# Substitutions in a nanobody against a Halogeometricum protein

The target is the Halobacterial output domain-containing protein from Halogeometricum.

Target sequence: MVTSANSSSVTADADEAISLAVVEAVSVAADTPVLELPPLYDAIDPDVLDELFAGRQAAERITFRYAGHLVTVHGDRTIEILDVDEAQTCRST

Starting nanobody, numbered sequentially along its chain: QLQLVESGGGLVQAGGSMRLSCAASRNIRNTAVGWHRQAPGKQRELVAKILVRYPDYADSVKGRFTISRDNTKNTVYLQMNSLKVEDTAVYYCAAGRDPGIYDYWGQGTQVTVSS

Modelled complex:
């Protein structure tokens, strides 16, 4: 089901890789099979992304564009997915 | 480099159950994993795959097979219940960083379901 919501959120458990959780979360938010999504490494190095959030609970966050969405990963391992159309009305990115 | 070794295959009667295991030589936490199978004279087909939480199954096995992963043991499992003769195949463990592209494959384990 394609949601008309402008954002979605999921939190990855400590034993779950952030890179895989991002791909899975975007697949759900976009109602698009994983096989039809572009590779994550086109947007961000998945190994670097995983390492930045491994074992750290500091207030780190990173925002990047992937598969037509604005993805924000927070230090608490929360992944926010924002539709580019909504982001465009708020910022010129 | 990642090596995958399947185990748990063998002979089972129809209606029975079997669990396949796939041991990885290193951490697979950041790797998409799945099981494929190839029956004699047929093309290799996806059976099940999982990234993090939401497994995906071929229609022919849905409700009967369950994929799981244990990242602390670097192991992937396939629980097969209510086995049918048509499930007879060589089963391959596969893993990869890219969605739908499996860079690493095991040697396969034979599953034979007798009627």
């Amino acid at each position: 089901m394609v949601t008309s919501a402008n954002s979605s959120s999921v939190t990855a458990d400590a034993d779950e890789a952030i890179s895989l959780a991002v791909v899975e979360a975007v697949s759900v938010a976009a109602d698009t099979p994983v096989l039809e999504l572009p590779p994550l490494y086109d947007a961000i190095d998945p190994d670097v992304l995983d390492e930045l959030f491994a074992g750290r609970q500091a207030a780190e966050r990173i925002t990047f564009r992937y598969a037509g969405h604005l993805v924000t990963v927070h230090g608490d391992r929360t992944i926010e997915i924002l539709d580019v159309d909504e982001a465009q009305t708020c910022r010129s990115t | 480099q990642l090596q995958l070794v399947e185990s748990g295959g063998g002979l089972v009667q129809a209606g029975g159950s079997m669990r396949l295991s796939c041991a990885a030589s290193r951490n697979i936490r950041n790797t998409a994993v799945g099981w494929h199978r190839q029956a004699p004279g047929k093309q290799r087909e996806l059976v099940a795959k999982i990234l993090v939480r939401y497994p995906d199954y071929a229609d022919s096995v849905k409700g009967r097979f369950t994929i799981s992963r244990d990242n602390t043991k670097n192991t992937v499992y396939l629980q097969m219940n209510s086995l049918k003769v048509e499930d007879t195949a060589v089963y391959y463990c596969a893993a990869g960083r890219d969605p739908g592209i499996y860079d690493y494959w095991g040697q396969g384990t034979q599953v034979t379901v007798s009627s």

Every structure and outcome here comes from computer prediction, not laboratory measurement.

## Design 1: V52->P

V52->P, in the nanobody's CDR2, is predicted to impair binding severely. V52 rests against target E16, L20 and A21, and its backbone hydrogen-bonds to target E24. The variant cannot be placed reliably, perhaps because proline lacks an amide hydrogen and constrains the loop. The starting nanobody remains the incumbent, the best design so far.

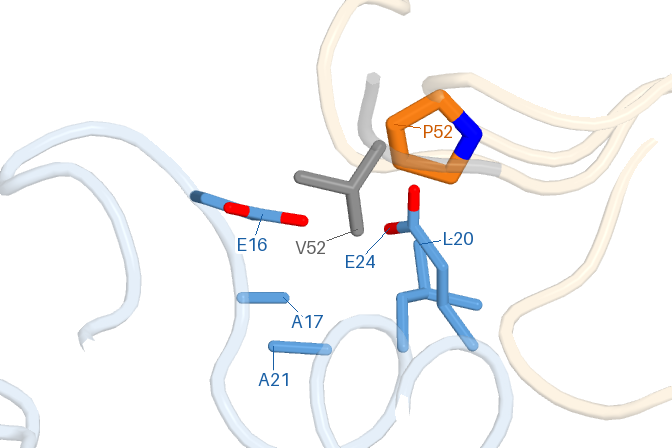
V52->P beside target E16, L20, A21 and E24, with the old side chain gray, the new one orange and target residues blue. Here and below, any dashes link polar atoms that lie close in one sampled model; the text follows the consensus of the predictions, so the two can differ.

## Design 2: R29->K, K49->W, P99->L

With R29->K, K49->W and P99->L, the modelled interface deteriorates sharply. In the incumbent, R29 hydrogen-bonds to the target backbone at A14, D15 and E16, K49 grazes target L35, and P99 sits against target V23 and V34. No dependable pose emerges to show which change does the harm, and all three are dropped.

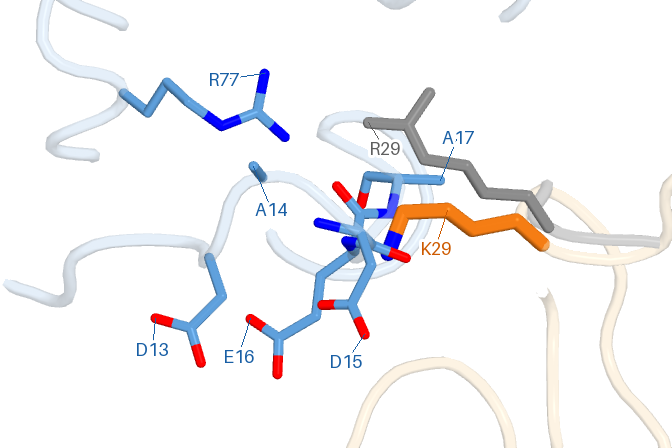
R29->K, overlaid on the incumbent's pose, near target A14, D15, E16 and R77.

## Design 3: N30->F

The predicted effect of N30->F in CDR1 is strongly negative. N30 lies at the edge of contact with target A17, L20, D47 and D50. The variant's placement is uncertain, but a large hydrophobic ring may fit poorly beside two carboxylates. Asparagine stays.

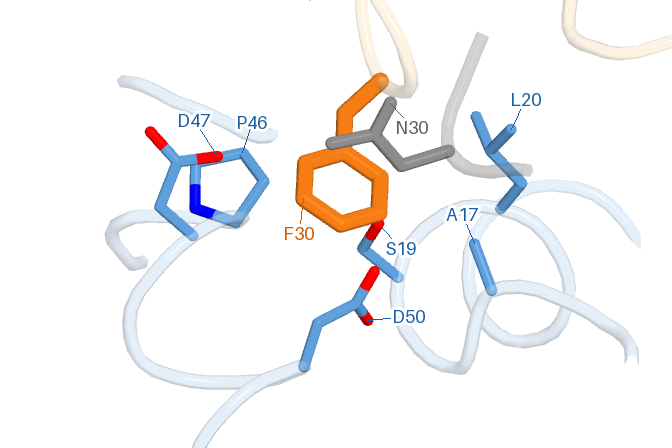
N30->F among target A17, L20, D47 and D50.

## Design 4: N30->W, R53->N, R97->V

Combining N30->W, R53->N and R97->V makes the modelled interaction much weaker. The incumbent's R53 forms a salt bridge with target E16, and its R97 forms another with target D47. Removing two positive charges from this acidic site is plausibly costly, although the tryptophan may contribute too. The design has no trustworthy pose and is discarded.

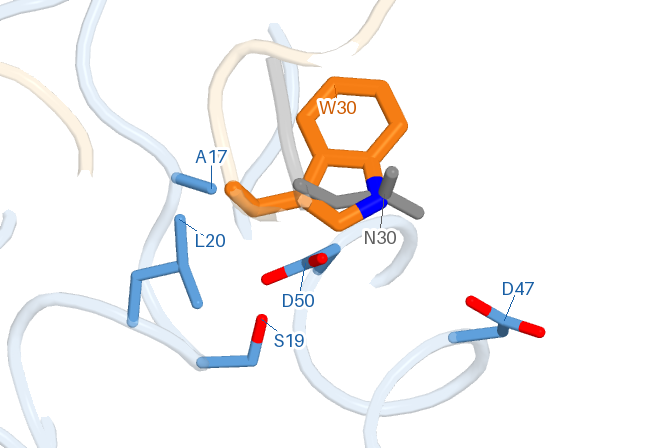
N30->W, superimposed on the incumbent's pose, with target A17, L20, D47 and D50.

## Design 5: R29->I, N30->M, R53->N

R29->I, N30->M and R53->N are together predicted to weaken binding greatly. Isoleucine cannot reproduce the side-chain hydrogen bonds of binder R29, and asparagine cannot replace the salt bridge from R53 to target E16. These losses are inferred from chemistry, since the new complex is unresolved. The incumbent stands.

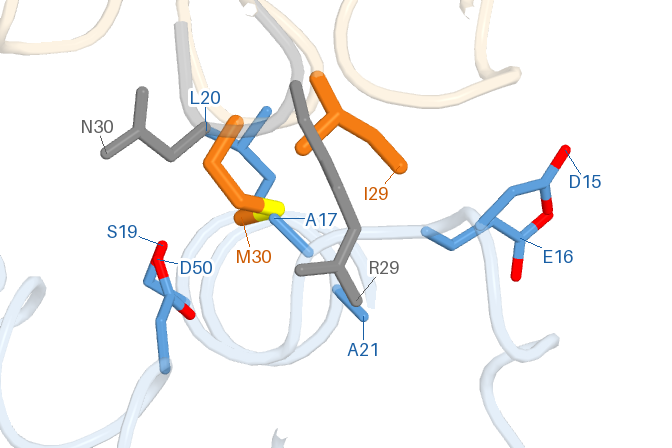
N30->M and R29->I, laid over the incumbent's pose, near target D15, E16, L20 and D50.

## Design 6: A32->L, R53->K, R97->K

The modelled interface deteriorates with A32->L, R53->K and R97->K. Binder A32 only brushes target L20. The lysines preserve charge but may miss the arginines' hydrogen bonds, from R53 to the target's T11 backbone and from R97 to target S19. Without a reliable pose, the leucine cannot be excluded as the cause. None is kept.

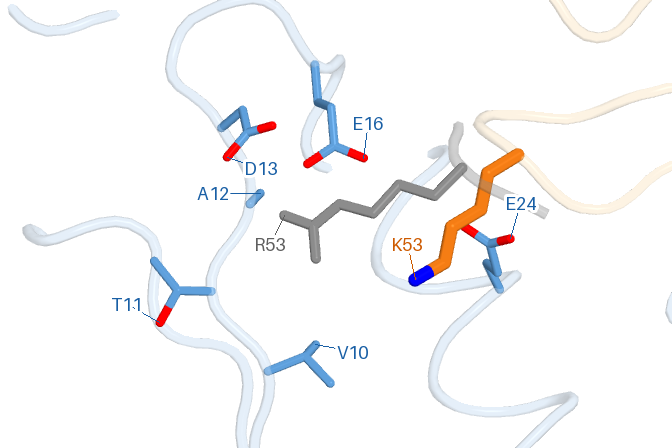
R53->K near target T11, D13, E16 and E24.

## Design 7: R53->T

On its own, R53->T is predicted to impair binding heavily. Threonine is neutral and probably too short to reach target T11 and E16 as arginine does. Although the variant's contacts are uncertain, this single substitution shows that binder R53 matters in its own right, and it is retained.

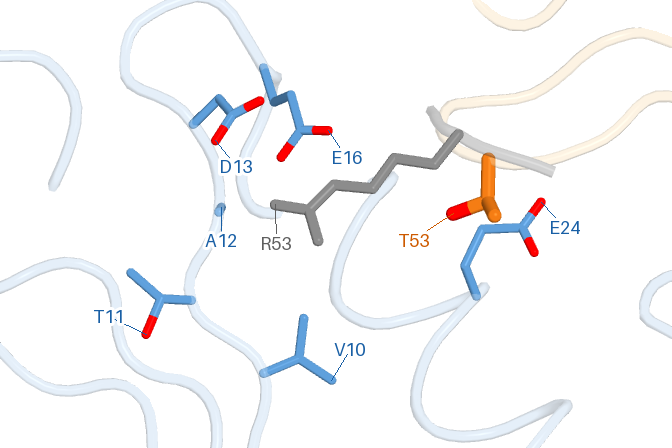
R53->T facing target T11, D13, E16 and E24.

## Design 8: R29->K

The modelled interaction gets weaker with R29->K alone. Lysine may sustain fewer of the hydrogen bonds to the target's A14 to E16 backbone while still holding a positive charge near target R77. No convincing pose is available to check this, and the incumbent is unchanged.

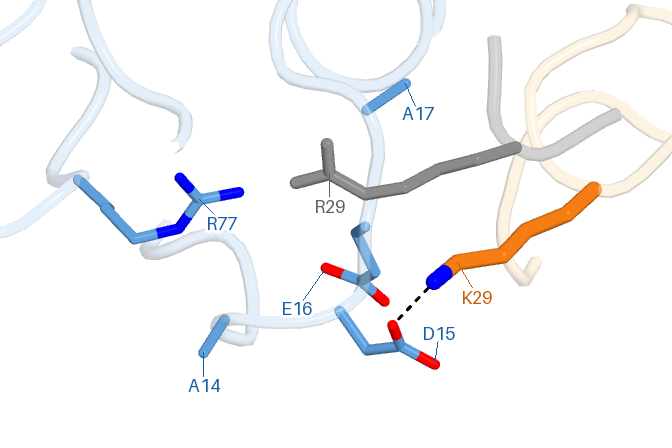
R29->K beside target A14, D15, E16 and R77.

## Design 9: R29->L, K49->V, D98->N

R29->L, K49->V and D98->N are predicted to improve binding. Binder L29 gives up arginine's hydrogen bonds and only skims target D15, A17 and L20, but the like charge near target R77 is gone. V49 lightly touches target V34, where lysine grazes L35. In CDR3, D98 simply lies against target Y41, whereas N98 also meets target P39 and hydrogen-bonds to the L40 backbone.

Reduced repulsion and the added hydrogen bond could both help, but their shares cannot be separated. This design becomes the incumbent.

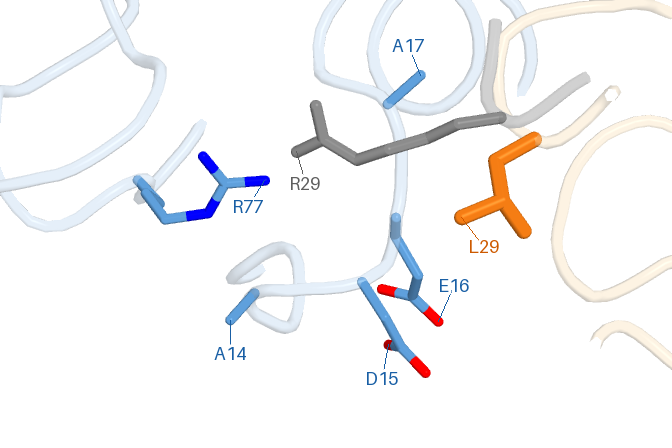
R29->L beside target D15, E16, A17 and R77.

## Design 10: R97->Y

R97->Y has a strongly negative predicted effect. The incumbent's R97 forms salt bridges with target D47 and D50, leans on target P46, and hydrogen-bonds to that proline's backbone and to target S19. Neutral tyrosine cannot supply the charge pairing, which likely explains why the variant finds no credible pose. Arginine stays.

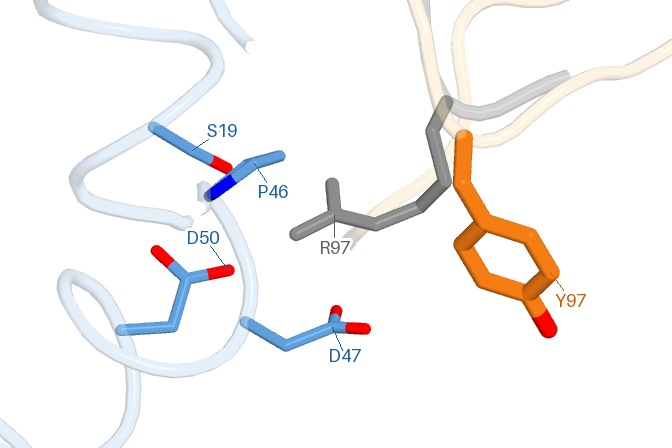
R97->Y, overlaid on the incumbent's pose, with target S19, P46, D47 and D50.

## Design 11: N30->Y, T31->W, D56->I

With N30->Y, T31->W and D56->I, the modelled interaction becomes far weaker. Binder N30 and T31 make only glancing contact around target L20, while D56 meets target P33 and hydrogen-bonds to the V34 backbone. The rings may crowd CDR1, and isoleucine's side chain cannot form that bond. The geometry is uncertain, and the set is dropped.

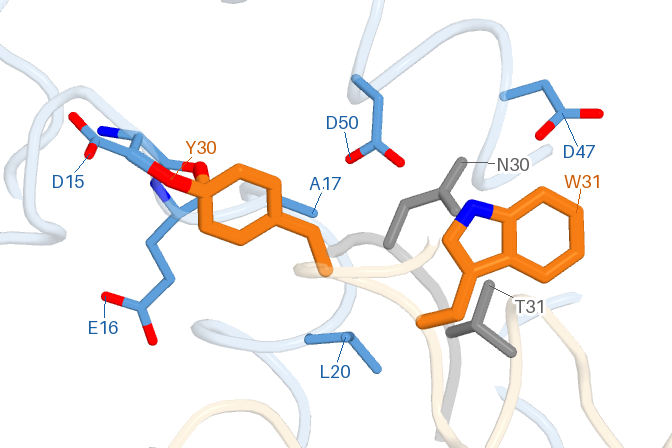
N30->Y and T31->W near target A17, L20, D47 and D50.

## Design 12: V49->K, L51->F, V52->L

V49->K, L51->F and V52->L are predicted to weaken binding drastically. Binder L51 nestles against target L20, V23 and V34, with V52 covering the adjoining surface. Larger side chains may overfill this hydrophobic patch, while lysine returns a charge to its edge. With no reliable placement to distinguish these possibilities, the cause stays open. The incumbent holds.

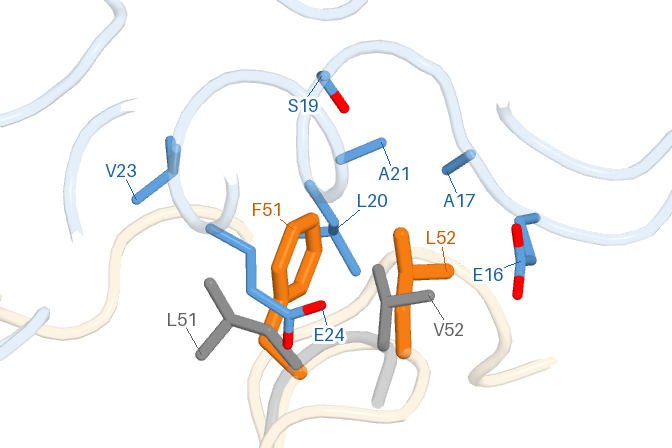
L51->F and V52->L, superimposed on the incumbent's pose, against target L20, A21, V23 and E24.

## Design 13: V52->I

The modelled interface deteriorates with V52->I. Isoleucine keeps valine's contacts with target E16, L20 and A21 and the backbone hydrogen bond to E24. Elsewhere, binder R53 loses its bond to the target's T11 backbone but gains a salt bridge with target E24, and binder N30 and P99 gain packing against target A17 and V23, respectively. These contacts do not clearly explain the decline. Valine is retained.

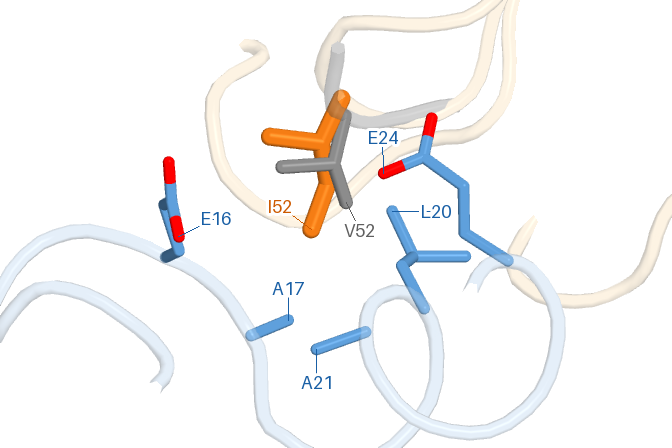
V52->I against target E16, L20, A21 and E24.

## Design 14: N98->E

N98->E is predicted to strengthen binding. Asparagine hydrogen-bonds to the target backbone at L40, whereas glutamate bonds to it at both L40 and Y41 while lying against target P39 and L40. A carboxylate is a good acceptor for backbone amides. Because the starting D98 has the same charge without these bonds, glutamate's extra reach probably matters. The E98 design is the new incumbent.

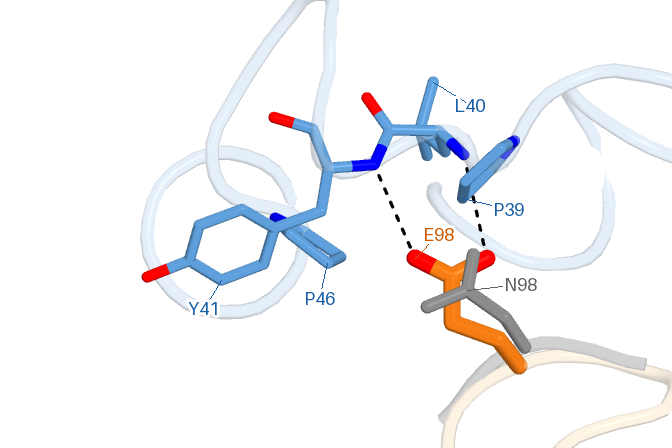
N98->E alongside target P39, L40 and Y41.

## Design 15: L29->Y

The predicted effect of L29->Y is essentially neutral. Tyrosine settles against target A17, replacing leucine's faint contacts with target D15, A17 and L20. The position apparently has room for a ring but gains little from it, so the incumbent keeps L29.

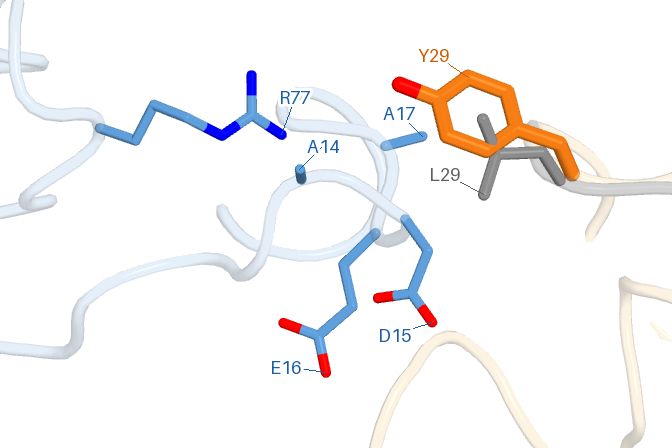
L29->Y near target D15, A17 and R77.

## Design 16: L29->R, A32->I, V49->K

Together, L29->R, A32->I and V49->K are predicted to impair binding. Binder R29 regains hydrogen bonds to the target backbone at A14 and E16, but again sits near target R77. I32 presses on target L20, which alanine only brushes, and K49 grazes target V34 and L35.

Binder P99 gains contact with target L35, but binder L46, L51 and D56 lose their packing against target L35, L20 and P33, respectively. Repulsion and disturbed packing may outweigh the gains, and none of the substitutions is carried forward.

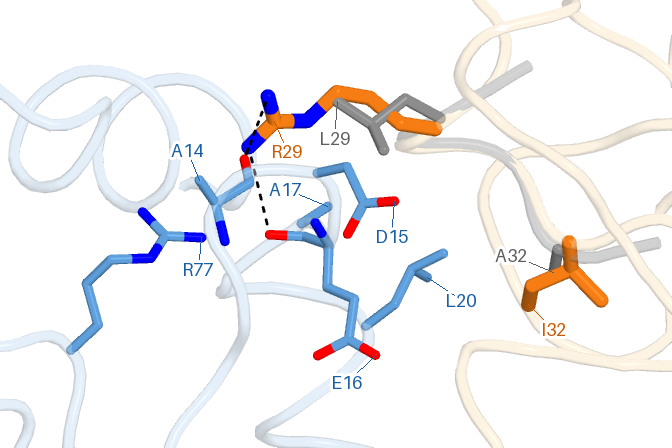
L29->R and A32->I with target A14, E16, L20 and R77.

## Design 17: T31->K, Y54->R, D56->E

The modelled interface improves with T31->K, Y54->R and D56->E. Binder K31, like threonine, scarcely reaches target L20. R54 preserves tyrosine's backbone hydrogen bond to target E24 and its packing against E24 and V28. E56 keeps aspartate's contact with target P33 and its bond to the V34 backbone, and adds packing against V34.

That added contact may help, as may two new positive side chains near an acidic target, though neither forms a salt bridge. No substitution is tested separately, and all three enter the incumbent.

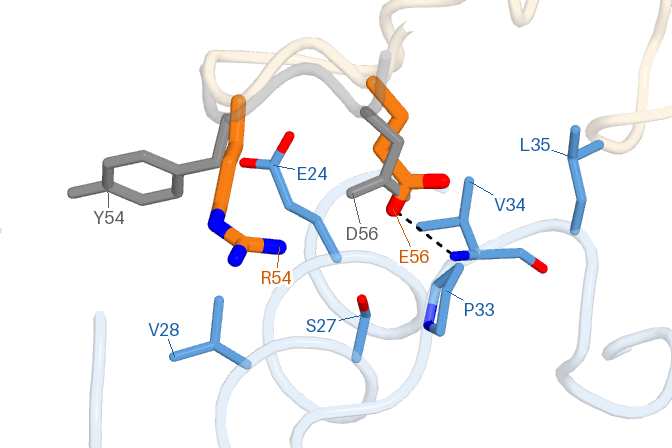
D56->E and Y54->R beside target E24, V28, P33 and V34.

## The resulting nanobody

Design 17 is the best overall, with a confidently modelled interface and predicted binding far better than the start's. It carries R29->L, T31->K, K49->V, Y54->R, D56->E and D98->E.

Final sequence: QLQLVESGGGLVQAGGSMRLSCAASRNILNKAVGWHRQAPGKQRELVAVILVRRPEYADSVKGRFTISRDNTKNTVYLQMNSLKVEDTAVYYCAAGREPGIYDYWGQGTQVTVSS

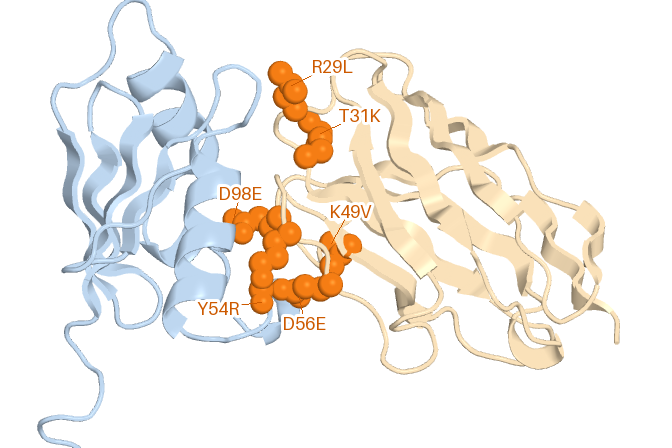
The whole final complex, with the target pale blue, the binder pale orange and side chains that differ from the start as orange spheres.

## What this target wants from a binder

The predictions favor arginine at binder positions 53 and 97. R53 pairs with target D13 and E16, R97 pairs with target D47 and D50, and both add hydrogen bonds. The neutral replacement tested alone at each position is very costly, and a design with lysine at both also falls behind.

On the target's hydrophobic surface around L20, A21, V23 and V34, the models prefer modest aliphatic side chains: binder L51 and V52. The binder backbone at positions 52 to 54 also hydrogen-bonds to target E24. Glutamate suits binder position 98, where it reaches the target's L40 and Y41 backbone. Binder E56 plays a similar part at target V34, although it, K31, V49 and R54 are supported only in combination. Position 29, near target R77, does about equally well with leucine or tyrosine.

The predictions argue against proline or extra bulk at binder position 52, large hydrophobic residues at 30 and, more tentatively, positive charge at 29.